A binder for this site on a VOC family protein from Actinomycetes has to cover a β-sheet face of mixed character. Valine, leucine and methionine side chains lie among threonines, with charged residues and a glycine-rich loop nearby. Covering the greasy parts also takes water away from their polar neighbours, which then need new partners.

The target sequence is: MTAVLAAVPVGDLDAAQHSYERLLGTSPSASPMPGLAQWDLGDGVLQIVLDADRAGGGLVTLMFDDLAAAAEAVRGRGIELEVAAGEVVSAVTRVLDPDGNAITLVEA

The starting design, an 80-residue minibinder, is: GKVRIKYFKFPDGKIYKAQLVKLKGKKIYILYIYDEDNYLVAQAFVSKKGMFFEHPNFISEEFAEKYYYKAKELIKEFLQ

In silico complex, binder last:
Amino acid sequence: MTAVLAAVPVGDLDAAQHSYERLLGTSPSASPMPGLAQWDLGDGVLQIVLDADRAGGGLVTLMFDDLAAAAEAVRGRGIELEVAAGEVVSAVTRVLDPDGNAITLVEA
Amino acid sequence: GKVRIKYFKFPDGKIYKAQLVKLKGKKIYILYIYDEDNYLVAQAFVSKKGMFFEHPNFISEEFAEKYYYKAKELIKEFLQ
Repeated sequence: MTAVLAAVPVGDLDAAQHSYERLLGTSPSASPMPGLAQWDLGDGVLQIVLDADRAGGGLVTLMFDDLAAAAEAVRGRGIELEVAAGEVVSAVTRVLDPDGNAITLVEA
Repeated sequence: GKVRIKYFKFPDGKIYKAQLVKLKGKKIYILYIYDEDNYLVAQAFVSKKGMFFEHPNFISEEFAEKYYYKAKELIKEFLQ
């Protein structure tokens, strides 16, 4: 079975990797080829991919059992967050990476 | 959870992949829509209370509406 991937196009791999390391609190799990950095996140995989033409047009959602606790950890790494209650999902916050890709954090 | 997959073509002539996943232990589905390059171009969480729809930051409102209505159509088709 092929793993389900969430690929996010970035314009500067090093700058994006630094930003995602701060957001996620960990270094990439792998770099399968040049221009890719990958995080194994339990049930899923997040990749950032060097793709200047598509950079900023990405979308990814990260799911947490306890978003309040996760947001506190992210704030401790220097990223400002405002968590809101949702009707379909229990809680949600949204951040942008350096290219403007949308990263949504949810508690479902 | 059970994964359901369907392909469809927009008027732009391109083929997209729709994937529906049920969250284990919850009454929530997630719809993913990927383009031909496997980039996620729309996503939705769906329950009895409605749909929490998401799209990339850099797309126009007109394009976002296209994905929104397609997502509603796909949800009906998947869950019928």

All structures and binding effects here are computed rather than measured, and they may be mistaken.

At the start, the binder's strands lay Phe45, Phe52 and Glu54 against the target's sheet, while a loop carrying Asp35, Asp37 and Tyr39 meets the target's Arg54. Each design is made from the best design so far and compared with it. Mutations always refer to the binder.

Where D35Y+M51W is made, predicted affinity drops sharply. The binder's loop residue Asp35 forms a salt bridge with the target's Arg54, which the neutral tyrosine only grazes. The bridge from the binder's Asp37 also goes, although its Glu36 picks one up. On the binder's strand, Trp51 brushes the target's Val88 as lightly as methionine does. Disturbed charge pairing is a plausible cause, but the tryptophan may contribute.

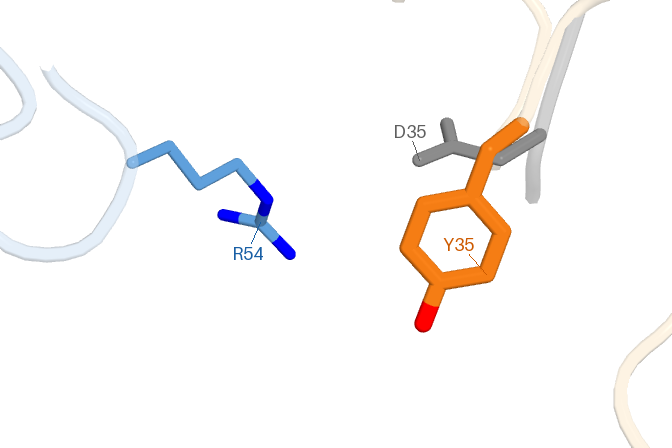
D35Y beside the target's Arg54, with the old side chain in gray, the new one in orange and target residues in blue. Here and below, any dashes link polar atoms that lie close in one sampled model; the text follows the consensus of the predictions, so the two can differ.

The binder bearing L40F+M51H is predicted to fall far short of the best design so far. Its loop residue Leu40 originally rests on the target's Leu59, a natural aliphatic pairing, while its Met51 is marginal to the interface. The variant cannot be placed reliably on the target, so its contacts cannot tell us which mutation does the harm.

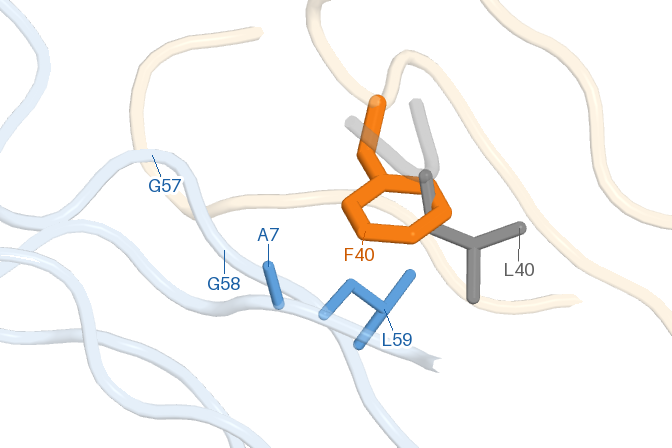
L40F near the target's Ala7, Gly57, Gly58 and Leu59.

If the binder is given Y39R+N57I, it is expected to bind much less strongly. Its Tyr39 lies against the target's Ala7, Pro9 and Arg54 and hydrogen-bonds to Asp51; in another loop, its Asn57 touches the target's Leu96. No dependable binding mode emerges for the variant. Arginine would remove the ring and put a positive charge near the target's Arg54, which may explain the loss, though the isoleucine is not tested alone.

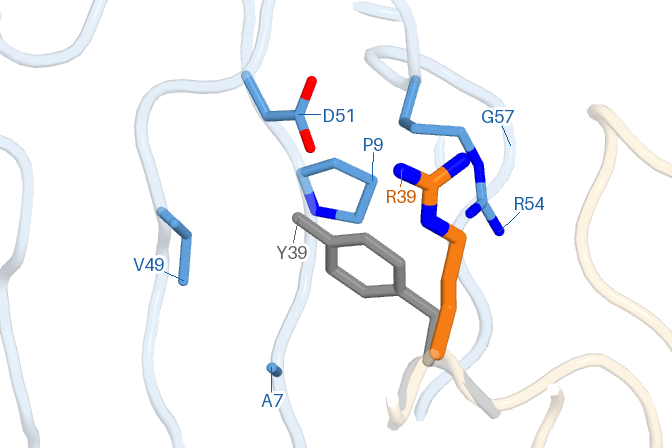
Y39R, laid onto the earlier design's pose, with the target's Ala7, Pro9, Val49, Asp51, Arg54 and Gly57.

For F45R+M51L, the predicted effect on binding is strongly unfavorable. The binder's Phe45 reaches from a strand onto the target's Thr61, Met63, Val89 and Val106. The variant's position is too uncertain to give new contacts. Forcing a charge into this largely nonpolar patch seems a likelier problem than exchanging the binder's peripheral Met51 for leucine.

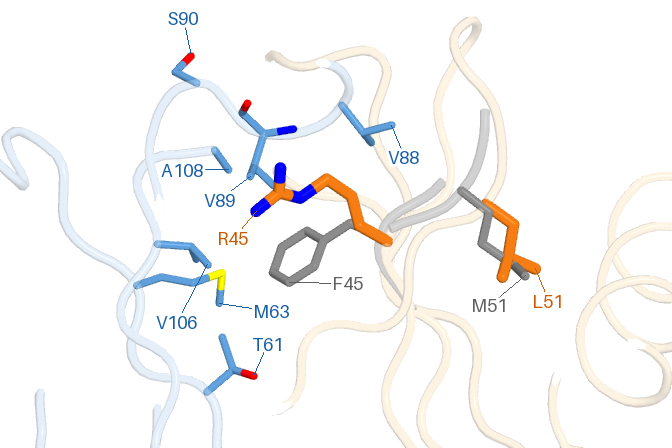
F45R+M51L, laid onto the earlier design's pose, with target residues including Thr61, Met63, Val88, Val89 and Val106.

For the D37N+E54H variant, we'd expect binding far weaker than that of the best design so far. Both mutations remove a binder carboxylate: Asp37 pairs with the target's Arg54, and Glu54 hydrogen-bonds to the target's Thr61 and Thr104 while lying against Leu59. Again the model settles on no trustworthy arrangement. Asparagine cannot form a salt bridge and histidine lacks glutamate's flexible reach, so either could be responsible.

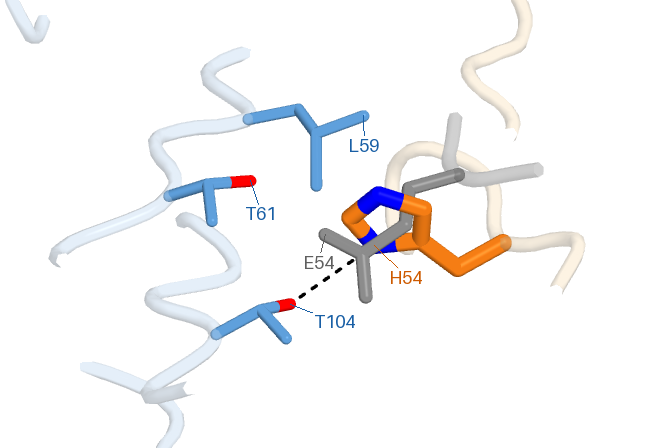
E54H near the target's Leu59, Thr61 and Thr104.

Where V21Q+Q43E is made, predicted affinity climbs. Binder position 21 has no lasting target contact before or after. On an interface strand, Glu43 keeps glutamine's hydrogen bond to the target's Thr61, now with a charged acceptor. Elsewhere, the binder's Glu54 gains a salt bridge to the target's Arg94 and its Tyr34 bonds to the backbone of the target's Leu5, while its His55 loses a backbone bond to Arg94. The new polar contacts may account for the gain, and both mutations are carried forward.

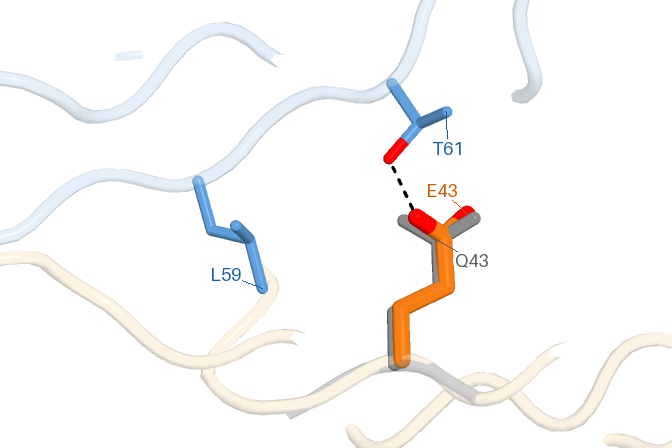
Q43E beside the target's Leu59 and Thr61.

The binder bearing F58N+F63E is predicted to outperform the best design so far. In a binder loop, Phe58 leans on the target's Gly100, whereas Asn58 sits against the target's Gly56 and hydrogen-bonds to its backbone. Glycine leaves its backbone accessible, which suits a small amide. The binder's His55 also regains its bond to the target's Arg94. Binder position 63, on a helix, makes no steady target contact, but an indirect benefit is possible. Both mutations are kept.

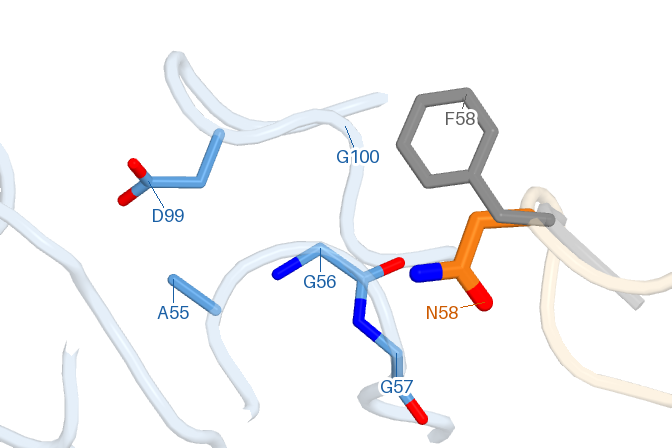
F58N with the target's Ala55, Gly56, Gly57, Asp99 and Gly100.

If Y32F+D35E is introduced, the binder should, by prediction, hold the target far less strongly. Its strand residue 32 still touches the target's Val4 without the hydroxyl, and its Glu35 still pairs with the target's Arg54. The only contact lost is between the binder's Lys49 and the target's Glu87. That hardly explains so large a drop, although the longer acid might strain its loop.

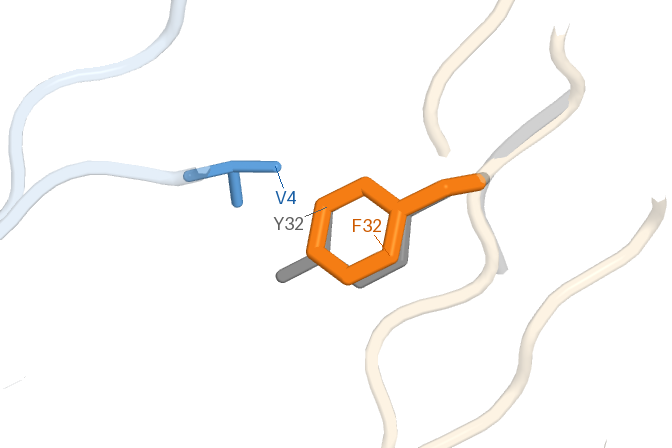
Y32F beside the target's Val4.

V46S+H55Y comes out neutral in its predicted effect on binding. The binder's strand residue 46 only skims the target's Val88 as either valine or serine. Its loop residue 55 bonds to the target's Arg94 through the backbone, which tyrosine does as well as histidine. The binder's Tyr32 and Lys49 lose touch with the target's Val4 and Glu87 at no evident cost. Neither mutation is kept.

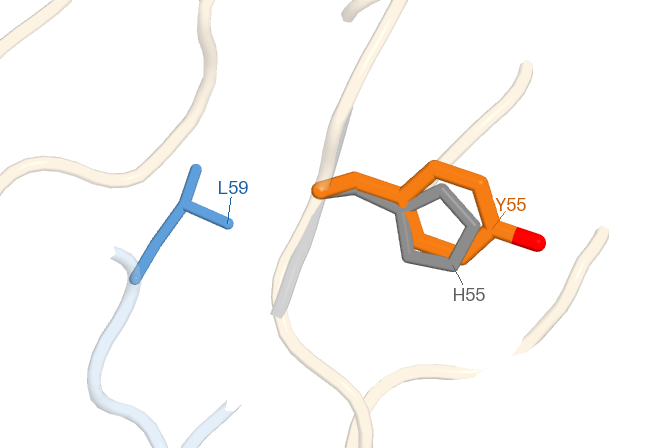
H55Y near the target's Leu59.

For the A42G+E43D variant, we'd expect binding on par with the best design so far. The binder's Gly42, like alanine, scarcely reaches the target's Leu59, and the shorter Asp43 still hydrogen-bonds to the target's Thr61. Surrounding contacts shift both ways: the binder's Leu40 gains the target's Ala6, for example, while its His55 loses Arg94. Either length of acid appears workable at position 43, and the variant is set aside.

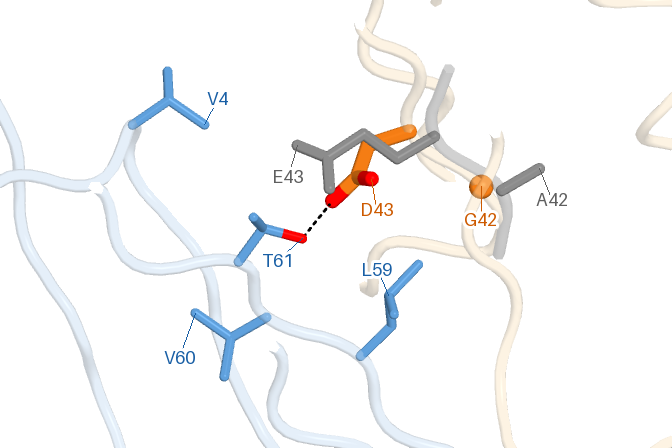
A42G+E43D with the target's Val4, Leu59, Val60 and Thr61.

Where L40F+F45W is made, modelled affinity is preserved. The binder's Phe40 keeps the target's Leu59 and adds Ala6, and its Trp45 covers the same patch as phenylalanine. However, the binder's Lys26, Ile28 and Ile30 lose their contacts around the target's Ala108 and Met63, perhaps offsetting the extra packing. Neither mutation is adopted. Phe40 is tolerated here, so the earlier L40F+M51H loss may reflect the histidine or the different background.

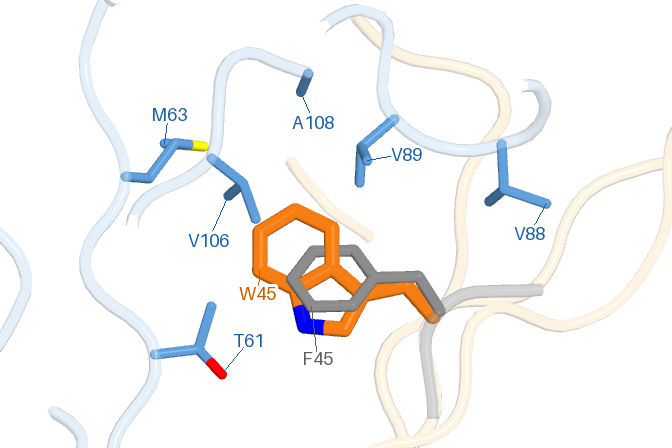
F45W against the target's Thr61, Met63, Val88, Val89, Val106 and Ala108.

The binder bearing L23F+A42R is predicted to perform far below the best design so far. Its loop residue 23 still lies on the target's Met63, and its Arg42 makes only glancing contact with the target's Leu59. The binder's Lys26 loses its bond to the backbone of the target's Ala108, and its Phe52 leaves the target's Thr104. Added bulk may shift the binder, but these modest changes do not clearly explain the outcome.

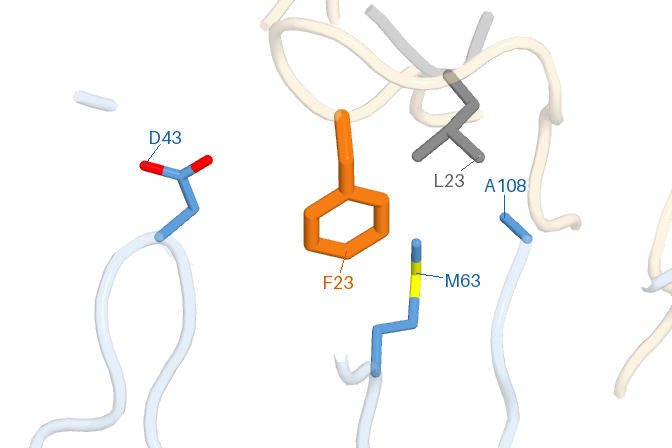
L23F near the target's Asp43, Met63 and Ala108.

If the binder carries Y32D+H55Q, it is expected to bind about as strongly as the best design so far, which stays in place. Its Asp32 gives up the ring's contact with the target's Val4, while its Gln55 retains the backbone bond to the target's Arg94. Since the whole tyrosine seems dispensable, suspicion for the Y32F+D35E loss shifts toward D35E, without proof.

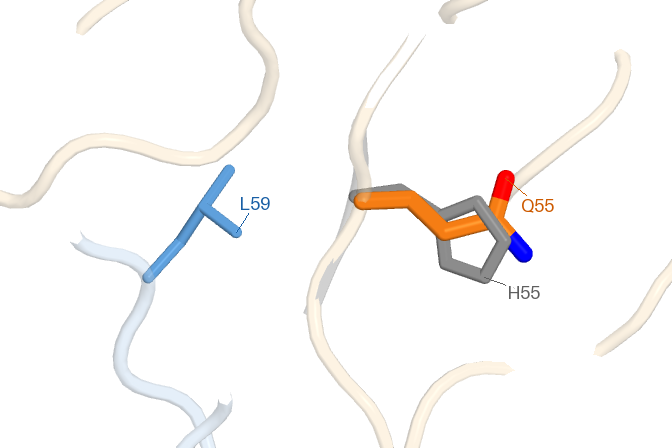
H55Q near the target's Leu59.

The computed verdict on K17R+M51Y is neutral, and the pair is not kept. The binder's strand residue 17 stays positive and makes no lasting target contact. Its Tyr51 merely grazes the target's Val88, as methionine does, and the bond from its His55 to the target's Arg94 lapses. A ring can evidently fit at position 51, but finds little surface to cover.

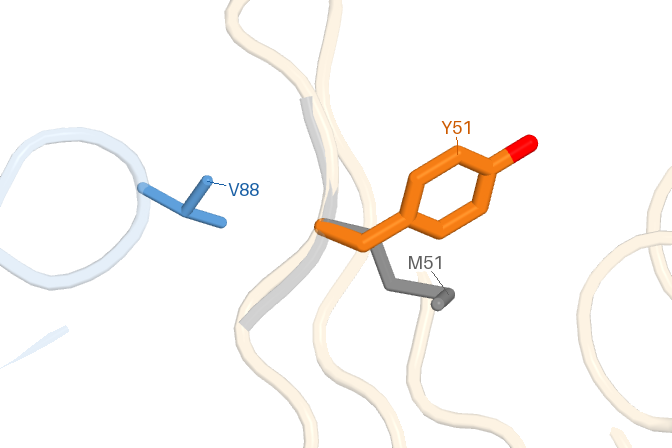
M51Y beside the target's Val88.

For the L40Y+K49R variant, we'd expect weaker binding than for the best design so far. The binder's Tyr40 extends beyond the target's Leu59 to Val4 and Ala6, while its loop residue Arg49 trades lysine's packing against the target's Glu87 for faint contact with Glu87 and Val88. Neutral designs also lose that packing, so it is an incomplete explanation. Burying the tyrosine hydroxyl among nonpolar side chains may carry a cost.

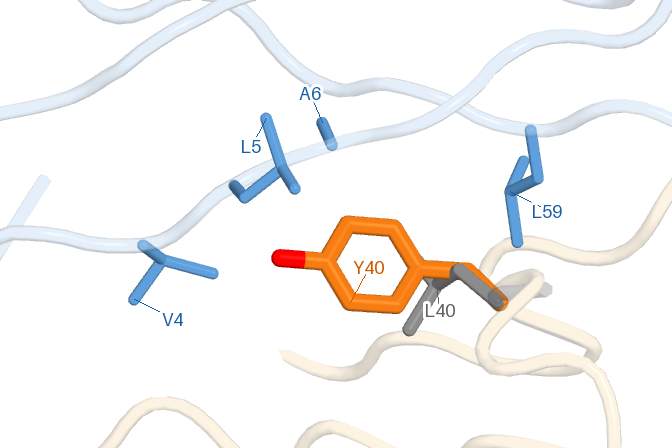
L40Y with the target's Val4, Leu5, Ala6 and Leu59.

Where K26E+E43D is made, predicted affinity holds roughly steady. The binder's loop residue Lys26 rests on the target's terminal Ala108 and hydrogen-bonds to its backbone, whereas glutamate barely reaches it. The binder's Asp43 again keeps the bond to the target's Thr61. The attachment at Ala108 therefore seems optional, and neither mutation is carried forward.

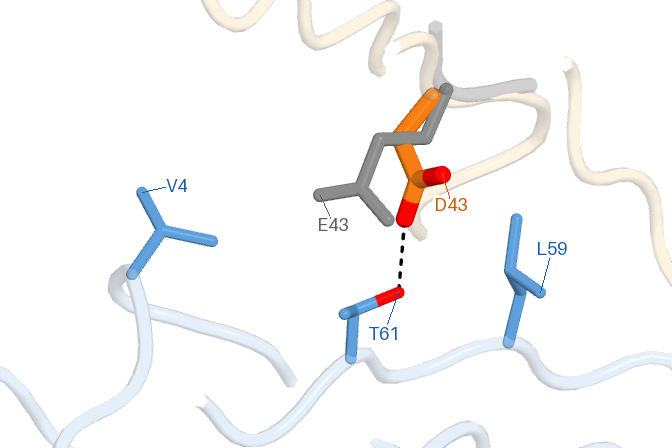
E43D with the target's Val4, Leu59 and Thr61.

The best design overall carries V21Q+Q43E+F58N+F63E. It is predicted to bind far better than the starting design, and its interface is modelled with confidence.

Its sequence is: GKVRIKYFKFPDGKIYKAQLQKLKGKKIYILYIYDEDNYLVAEAFVSKKGMFFEHPNNISEEEAEKYYYKAKELIKEFLQ

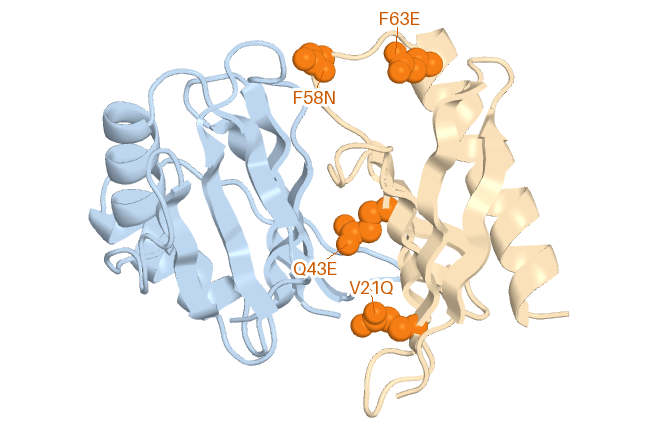
The final complex, with the target in pale blue, the binder in pale orange and side chains that differ from the start as orange spheres.

The predictions favor a binder with an aromatic centre and well-placed polar partners, though paired mutations leave each individual preference an inference. Binder position 45 suits phenylalanine or tryptophan over the target's Thr61, Met63, Val89 and Val106, with the binder's unvaried Phe52 covering Val88, Val89 and Val92 alongside. Leucine at binder position 40 is enough for the target's Leu59.

Around that centre, the favored arrangement has an acid at binder position 43 for the target's Thr61, glutamate at 54 for its Thr104 and Arg94, and asparagine at 58 for its Gly56 backbone. The target's Arg54 is best met by the binder's Asp35, Asp37 and Tyr39. Binder positions 26, 32, 46 and 55 appear more forgiving.

The models argue against arginine at binder positions 39, 42 or 45, against replacing the acids at 35, 37 or 54, and against enlarging side chains just to add contact, which brings no predicted gain in these designs.